Designing a nanobody against 5-formyltetrahydrofolate cyclo-ligase

The target is 5-formyltetrahydrofolate cyclo-ligase from Prevotellaceae: MLKQLSHERREYAASQLIAQLSEDSHFLSSDKVMIYYAMATEVSTEAVLEQWGDEKTFFFPTLVDGKIQVCPYEGKARMKEGQFGIWEPTTAPLSDLSTLDYILVPGVGFDSQGHRLGHGRAYYDSFLSQRSLQNVHCVGVAFSEQVLSEIPTEPHDIALHSLIIV

The starting nanobody, numbered sequentially rather than by an antibody scheme: DVQLVESGGGLVQPGGSLRLSCAASGDITRFTAMGWYRQAPGKQRELVATINRKGREYYADSVKGRFTISRDNAKNTVYLQMNSLRPEDTAVYYCNARERPSYGDVERYWGQGTLVTVSS

Modelled complex:
């Protein structure tokens, strides 16, 4: 189960995310990158922020009225703990989403019967379908354990350009 | 305002070498990263190599093992050593620098380009 993954396994996943992004020309040439604060079932992006925080402008989601707003990261002093322990920026949201270059999308869990476990991140499907994001490079991030689950056929996979498996 | 001036381009036979230089008008230690992009006729500009303020180097797959990026802070210059050149390396090579104000928008600066032609 994903919640039982060891600390060492999670550190390996984070290091593999860094390695794969370091070879991704789309990411390397990107200036404005949206990432996420990981839930226990998701690959951590903290190392990405640490590695490129001096070079790139990073953004995090903030959930307002059931919808994602995209807010710039401006240091830990400008973050707050939001609902369910997920940290969120206190900064003003980005008004023009088409200026984003690259989005890391957290992996979505599936049950063994093919049903989506959408409670944590279901609002990503609605967010990613927005017209302003159609030219933004969107990449899903998943543990290899998540890839072996049964996957229902849904159109949300069409919105992702690729998947980083760690 | 920052000016970047490339030099070292020219005509070379396949298997040959060239060294490109990018001289900046000011102190390059202000930039978070510098690098090289290239554009062949009819193609999109693509990343070749980049080096950040901490000296970490990143390369496109197509040039790994053949090209080496370096910087000399005292001379305000970034270099691209290009070895084992191939006809598909033919392009205009552009120097690029990035500056990220404290949590503001990233600013990019571009040179005028230098032509590299690899042909027998």
């Amino acid at each position: 189960m994903l919640k039982q993954l060891s600390h060492e396994r999670r550190e390996y996943a984070a290091s593999q995310l860094i390695a794969q992004l370091s070879e991704d020309s789309h990411f390397l040439s990107s200036d404005k990158v949206m990432i996420y604060y990981a839930m226990a079932t998701e690959v951590s992006t903290e190392a990405v922020l640490e590695q490129w925080g001096d070079e790139k402008t990073f953004f995090f989601p903030t959930l307002v009225d059931g919808k994602i707003q995209v807010c710039p990261y401006e240091g830990k002093a400008r973050m707050k703990e939001g609902q369910f322990g997920i940290w969120e920026p206190t900064t003003a949201p980005l008004s023009d989403l088409s200026t984003l270059d690259y989005i890391l999308v957290p992996g979505v869990g599936f049950d063994s019967q093919g049903h989506r476990l959408g409670h944590g991140r279901a609002y990503y499907d609605s967010f990613l379908s927005q017209r302003s994001l159609q030219n933004v490079h969107c990449v899903g991030v998943a543990f290899s354990e998540q890839v072996l689950s049964e996957i229902p056929t849904e159109p949300h996979d069409i919105a992702l350009h690729s998947l980083i498996i760690v | 305002d920052v000016q970047l001036v490339e030099s070292g381009g020219g005509l070379v036979q396949p298997g040959g070498s060239l060294r490109l230089s990018c001289a900046a008008s000011g102190d390059i230690t202000r930039f978070t990263a510098m690098g090289w992009y290239r554009q062949a006729p009819g193609k999109q500009r693509e990343l070749v190599a980049t080096i950040n303020r901490k000296g970490r180097e990143y390369y496109a797959d197509s040039v790994k093992g053949r090209f080496t990026i370096s910087r000399d802070n005292a001379k305000n210059t970034v270099y691209l050593q290009m070895n084992s050149l191939r006809p598909e390396d033919t392009a205009v090579y552009y120097c690029n620098a990035r500056e990220r104000p404290s949590y503001g928008d990233v600013e990019r600066y571009w040179g005028q380009g230098t032509l590299v032609t690899v042909s027998s």

All structures and effects on binding here are computed, not measured, and reflect how a prediction model judges the interface.

Problem. The first candidate changes G to S at position 104 in the binder's CDR3, where glycine makes a backbone hydrogen bond to target T57. What does a small side chain do here?

Solution. Predicted affinity increases, and this becomes the parent sequence, the basis for further replacements. S104 only grazes target T57, P72 and E74, but binder Y103 gains a backbone hydrogen bond to T57, suggesting a better-seated loop.

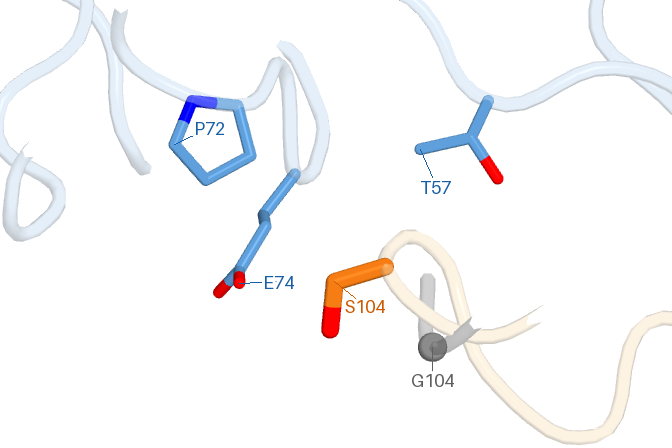
G to S at position 104 near target T57, P72 and E74, with the old residue gray, the new orange and the target blue. In every panel, a dashed line is a polar contact in that particular model; the description keeps to bonds found in a majority of the models.

Problem. Next come A to S at position 33, Y to P at 103 and V to I at 106. A33 brushes target E55, Y103 bonds to T57 and rests against E74 and G75, and V106 lies against D31. How does the combination fare?

Solution. It outperforms the parent sequence in silico and is carried forward. S33 and P103 touch the target lightly, I106 reaches target K56 as well as D31, and binder R98 gains a hydrogen bond to the backbone of target L28. No single replacement can be credited.

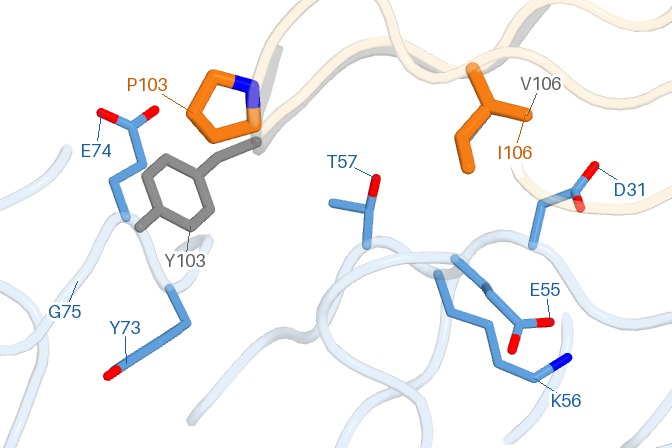
Y to P at position 103 and V to I at 106, near target D31, K56, T57 and E74.

Problem. Binder R56 hydrogen-bonds to target Q51, while P101 has no lasting contact. What follows from R to T at position 56 with P to V at 101?

Solution. The modelled interface improves greatly, and both replacements are kept. Neither new residue holds a target contact, and I106 leaves target D31. However, binder R98 gains a hydrogen bond to the target backbone at S30, as does R100 at D54 and K56. The benefit may be indirect, through better placement of these arginines.

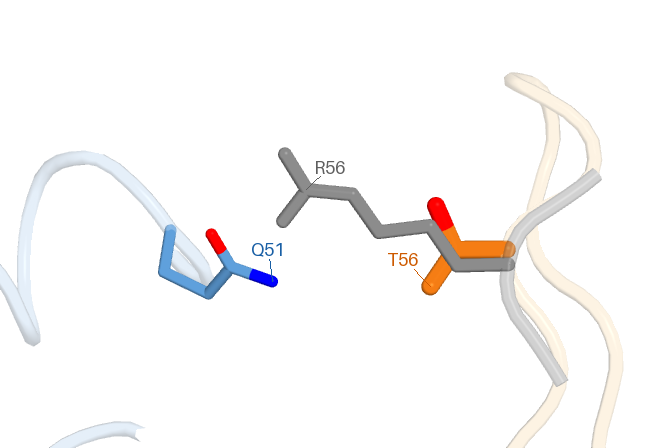
R to T at position 56, near target Q51.

Problem. Binder T32 sits against target D54 and E55. Y58 contacts target S22, L28 and W52 and hydrogen-bonds to Q51 and W52, while R100 bonds to the target backbone at G53, D54 and K56. What about T to I at position 32, Y to G at 58 and R to Y at 100?

Solution. The candidate comes out far behind in the prediction, with no reliable binding arrangement. Losing the ring at 58 and the arginine's hydrogen bonds probably contributes, though the effects cannot be separated.

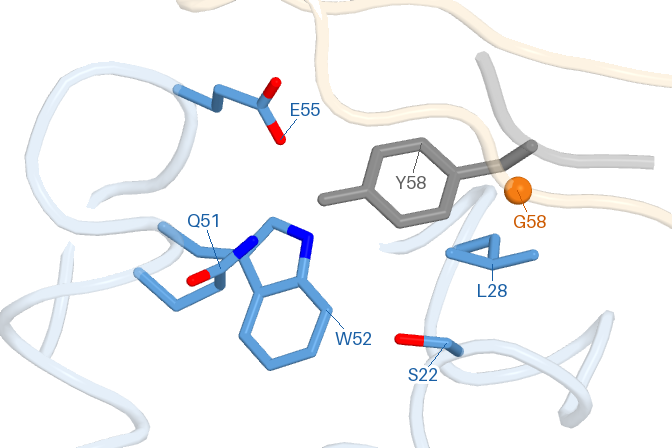
Y to G at position 58, near target S22, L28, Q51 and W52.

Problem. Binder I106 rests on target E55 and K56. How does I to F at position 106 compare?

Solution. Predicted affinity decreases, so isoleucine stays. Phenylalanine also reaches target D54 and T57, but binder R98 loses its bond to target L28, and R100 its bonds to D54 and K56. The bulkier ring seems to gain contact at the expense of more useful hydrogen bonds.

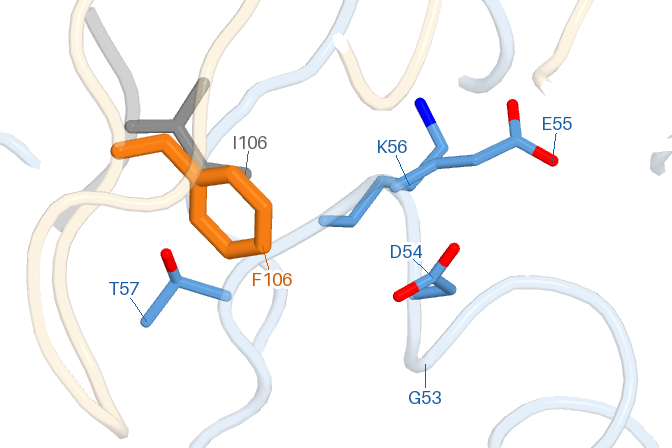
I to F at position 106, near target G53 through T57.

Problem. Consider Y to H at position 58 alone, where tyrosine meets target S22, L28, Q51 and W52. What does exchanging the ring do?

Solution. It is predicted to be strongly deleterious and is dropped. Histidine still lies against S22 and L28 but loses the W52 packing and the hydrogen bonds. It is probably too short to reach where tyrosine's hydroxyl does.

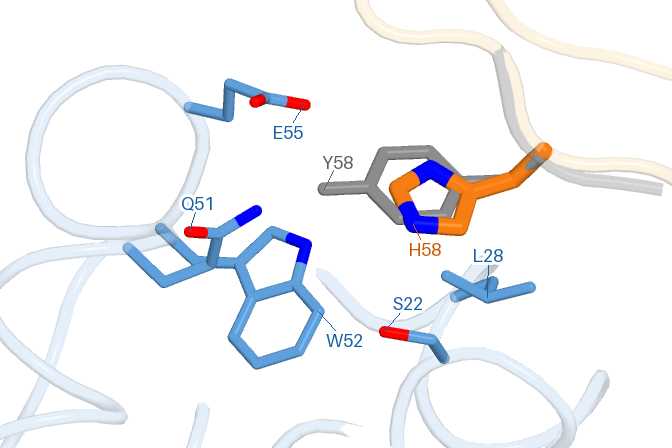
Y to H at position 58, near target S22, L28, Q51 and W52.

Problem. In CDR1, threonine leans on target D54 and E55. What is the effect of T to Q at position 32?

Solution. The replacement is predicted to be about neutral, and the parent sequence stands. Glutamine keeps the same partners. Binder R98 trades hydrogen bonds to the target backbone at L28 and S30 for one at E55, and D105 gains a salt bridge to target K32. Gains and losses may cancel.

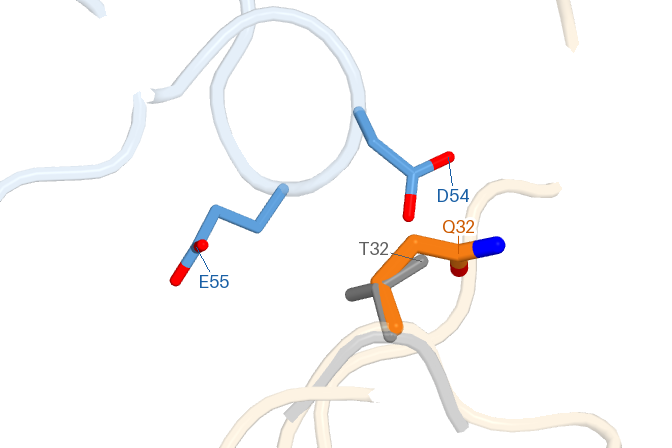
T to Q at position 32, near target D54 and E55.

Problem. Binder R98 forms salt bridges with target D31 and E55 and bonds to the backbone of L28 and S30. R100 holds the target backbone around D54, and S104 engages target T57 and P72. How do R to F at position 98, R to Y at 100 and S to E at 104 perform?

Solution. The modelled interface deteriorates sharply, and the binder cannot be placed with confidence. Aromatic rings are unlikely to reproduce arginine's polar contacts, and glutamate may be repelled by this acidic surface.

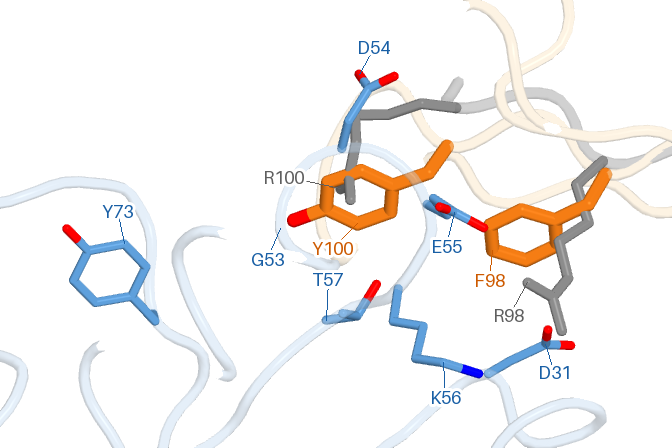
R to F at position 98 and R to Y at 100, overlaid on the parent's pose near target D31, D54 and E55.

Problem. In CDR2, N52 hydrogen-bonds to target E55, Y58 lies among S22, L28, Q51 and W52, and Y59 skims L28. What happens with N to H at position 52, Y to N at 58 and Y to I at 59?

Solution. This candidate heavily underperforms in silico, yielding no dependable complex. Losing Y58 could be enough, given the earlier histidine result, but the other replacements may contribute.

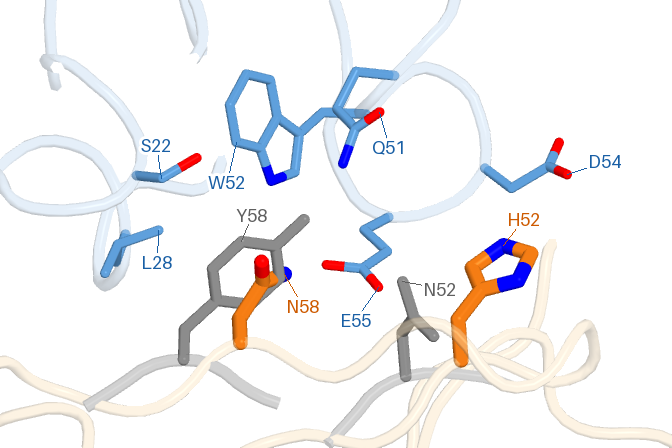
Y to N at position 58 and N to H at 52, near target L28, Q51, W52 and E55.

Problem. Binder R108 bonds to the backbone of target S29 and forms a salt bridge with D31, while R98 bridges D31 and E55 and R100 holds the backbone around D54. What results from R to L at position 98, R to E at 100 and R to T at 108?

Solution. Predicted affinity decreases steeply, and no clear pose emerges. Removing positive charge and adding a carboxylate probably spoils the match to the target's acidic residues.

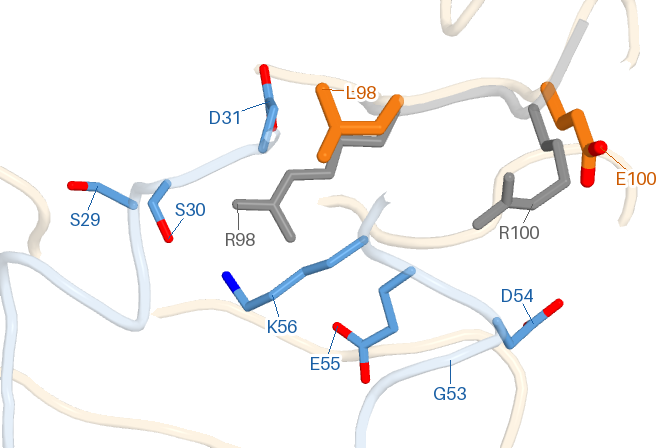
R to L at position 98 and R to E at 100, overlaid on the parent's pose near target D31, D54 and E55.

Problem. Take Y to S at position 58, R to L at 98 and R to H at 108. The tyrosine sits by target L28 and W52, and both arginines pair with target D31. Where does this candidate land?

Solution. It comes out far behind in the prediction. S58 retains only target L28, L98 just grazes E55, and H108 hydrogen-bonds to D31 without a salt bridge. New contacts from binder T32 and S33 to target D54 and E55 apparently cannot compensate for the lost reach and charge.

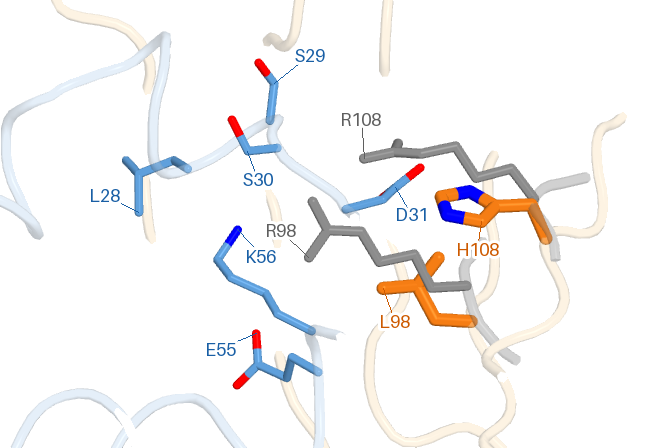
R to L at position 98 and R to H at 108, near target S29, D31 and E55.

Problem. Binder R98 links target D31 and E55, and S104 meets T57 and P72. What do R to Y at position 98 and S to N at 104 bring?

Solution. The pair is predicted to be highly deleterious. The binder adopts a different pose, with Y98 against target L28 and N104 brushing target S29, S30 and D101. R98's salt bridges may help fix the original orientation.

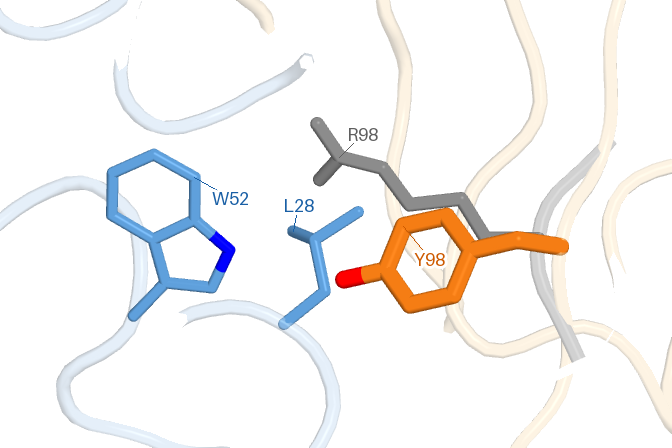
R to Y at position 98 near target L28 and W52, with the parent binder overlaid on the candidate's pose.

Problem. Binder R100 hydrogen-bonds to the backbone of target G53, D54 and K56. What does R to I at position 100 do alone?

Solution. The modelled interface deteriorates severely, leaving no trustworthy placement. This isolates R100's importance. Its guanidinium group likely suits the exposed carbonyls at the end of a target helix, to which isoleucine's side chain cannot donate hydrogen bonds.

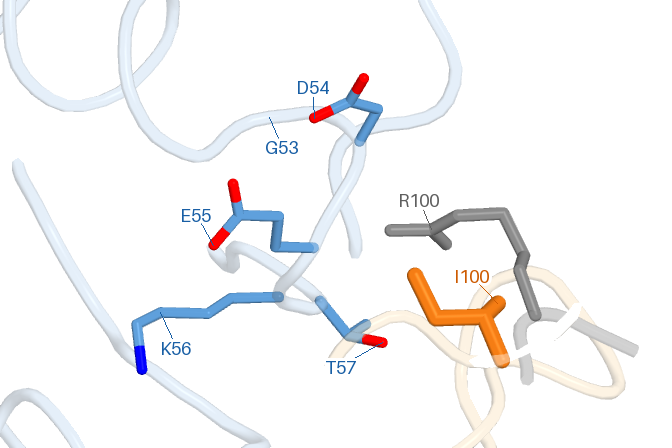
R to I at position 100, near target G53 through T57.

Problem. Binder T29 in CDR1 makes no persistent target contact. How does T to F at position 29 turn out?

Solution. It underperforms in silico, so threonine remains. Phenylalanine has no persistent contact either, and the contacts do not explain the result.

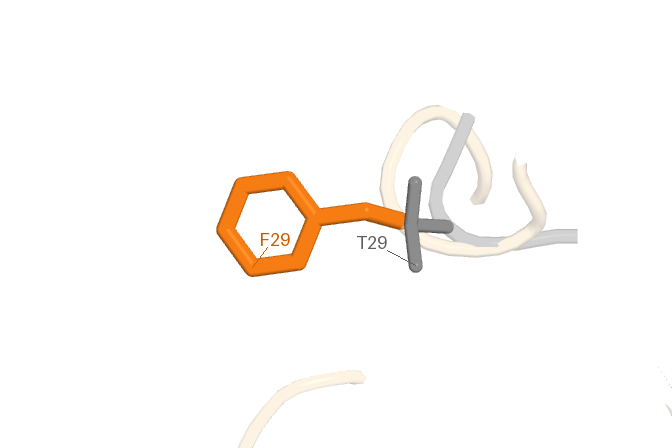
T to F at position 29, with no target residue close enough to draw.

Problem. Binder T32 touches target D54 and E55, and R108 engages S29 and D31. What is expected from T to K at position 32 with R to S at 108?

Solution. Predicted affinity decreases greatly, and the pose is uncertain. Lysine may fit poorly despite the nearby acids, or losing the D31 salt bridge may dominate.

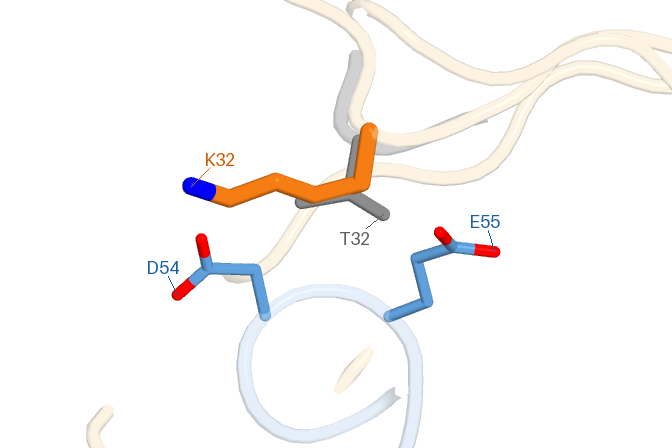
T to K at position 32, near target D54 and E55.

Problem. Binder T32 and S33 lie by target E55, and R108 pairs with D31. How about T to S at position 32, S to F at 33 and R to Q at 108?

Solution. The prediction puts this candidate far behind, without a convincing complex. Crowding by phenylalanine and loss of charge at 108 are both plausible causes.

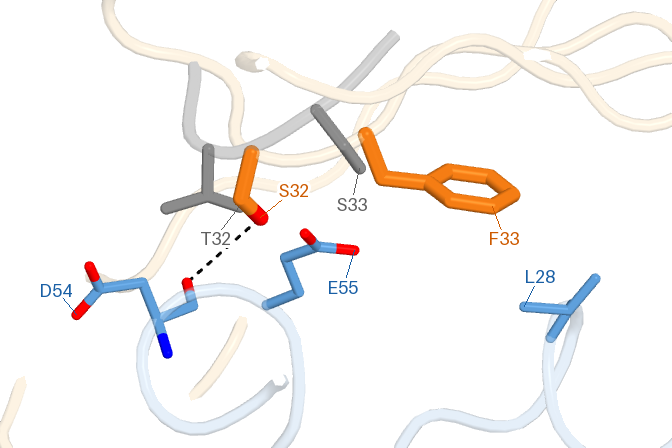
T to S at position 32 and S to F at 33, near target L28, D54 and E55.

Problem. Binder R98 and R108 share target D31, while D105 lightly touches target K32 and T57. What comes of R to S at position 98, D to I at 105 and R to L at 108?

Solution. The combination is predicted to be strongly deleterious, with no settled pose. The arginine losses are the likelier cause, since D105 makes so little contact.

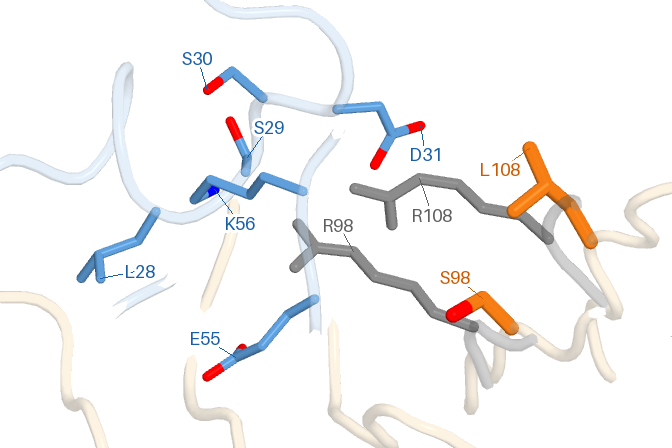
R to S at position 98 and R to L at 108, overlaid on the parent's pose near target S29, D31 and E55.

Problem. What does D to E at position 105 do, where aspartate only skims target K32 and T57?

Solution. Predicted affinity is essentially unchanged, and the parent sequence is retained. Glutamate keeps the charge and merely grazes T57, consistent with a peripheral position.

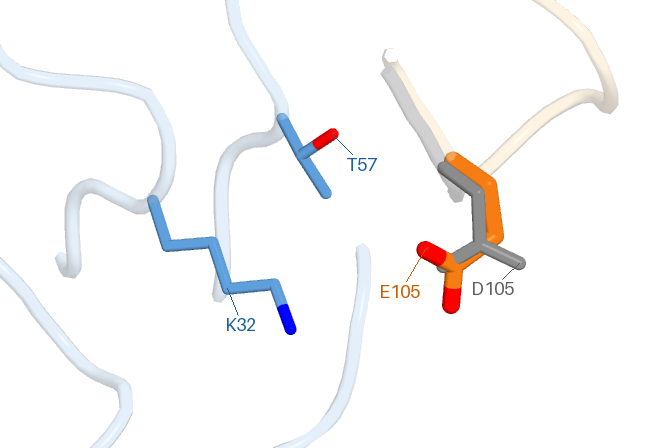
D to E at position 105, near target K32 and T57.

The best design is the third candidate, which far outperforms the start in silico and has a confidently modelled interface. It carries A to S at position 33, R to T at 56, P to V at 101, Y to P at 103, G to S at 104 and V to I at 106.

Its sequence is: DVQLVESGGGLVQPGGSLRLSCAASGDITRFTSMGWYRQAPGKQRELVATINRKGTEYYADSVKGRFTISRDNAKNTVYLQMNSLRPEDTAVYYCNARERVSPSDIERYWGQGTLVTVSS

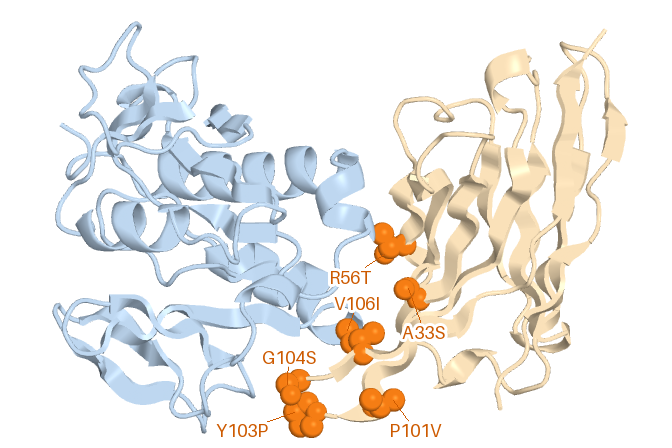
The final complex, with the target pale blue, the binder pale orange and side chains that differ from the start as orange spheres.

Against this target, the predictions favor a binder with arginine at 100 to hydrogen-bond to the target backbone at G53, D54 and K56, and tyrosine at 58 to rest on target L28 and W52 while reaching Q51. Single replacements support both. They also favor arginines at 98 and 108 for the acidic patch formed by target D31 and E55, although that evidence comes only from combined replacements.

Around these anchors, the predictions favor a small serine at 104 and isoleucine over phenylalanine at 106, and they tolerate threonine or glutamine at 32 and either acid at 105. They argue against shortening the side chain at 58, stripping positive charge from CDR3, placing phenylalanine at 29, or adding bulk that costs the arginines their hydrogen bonds.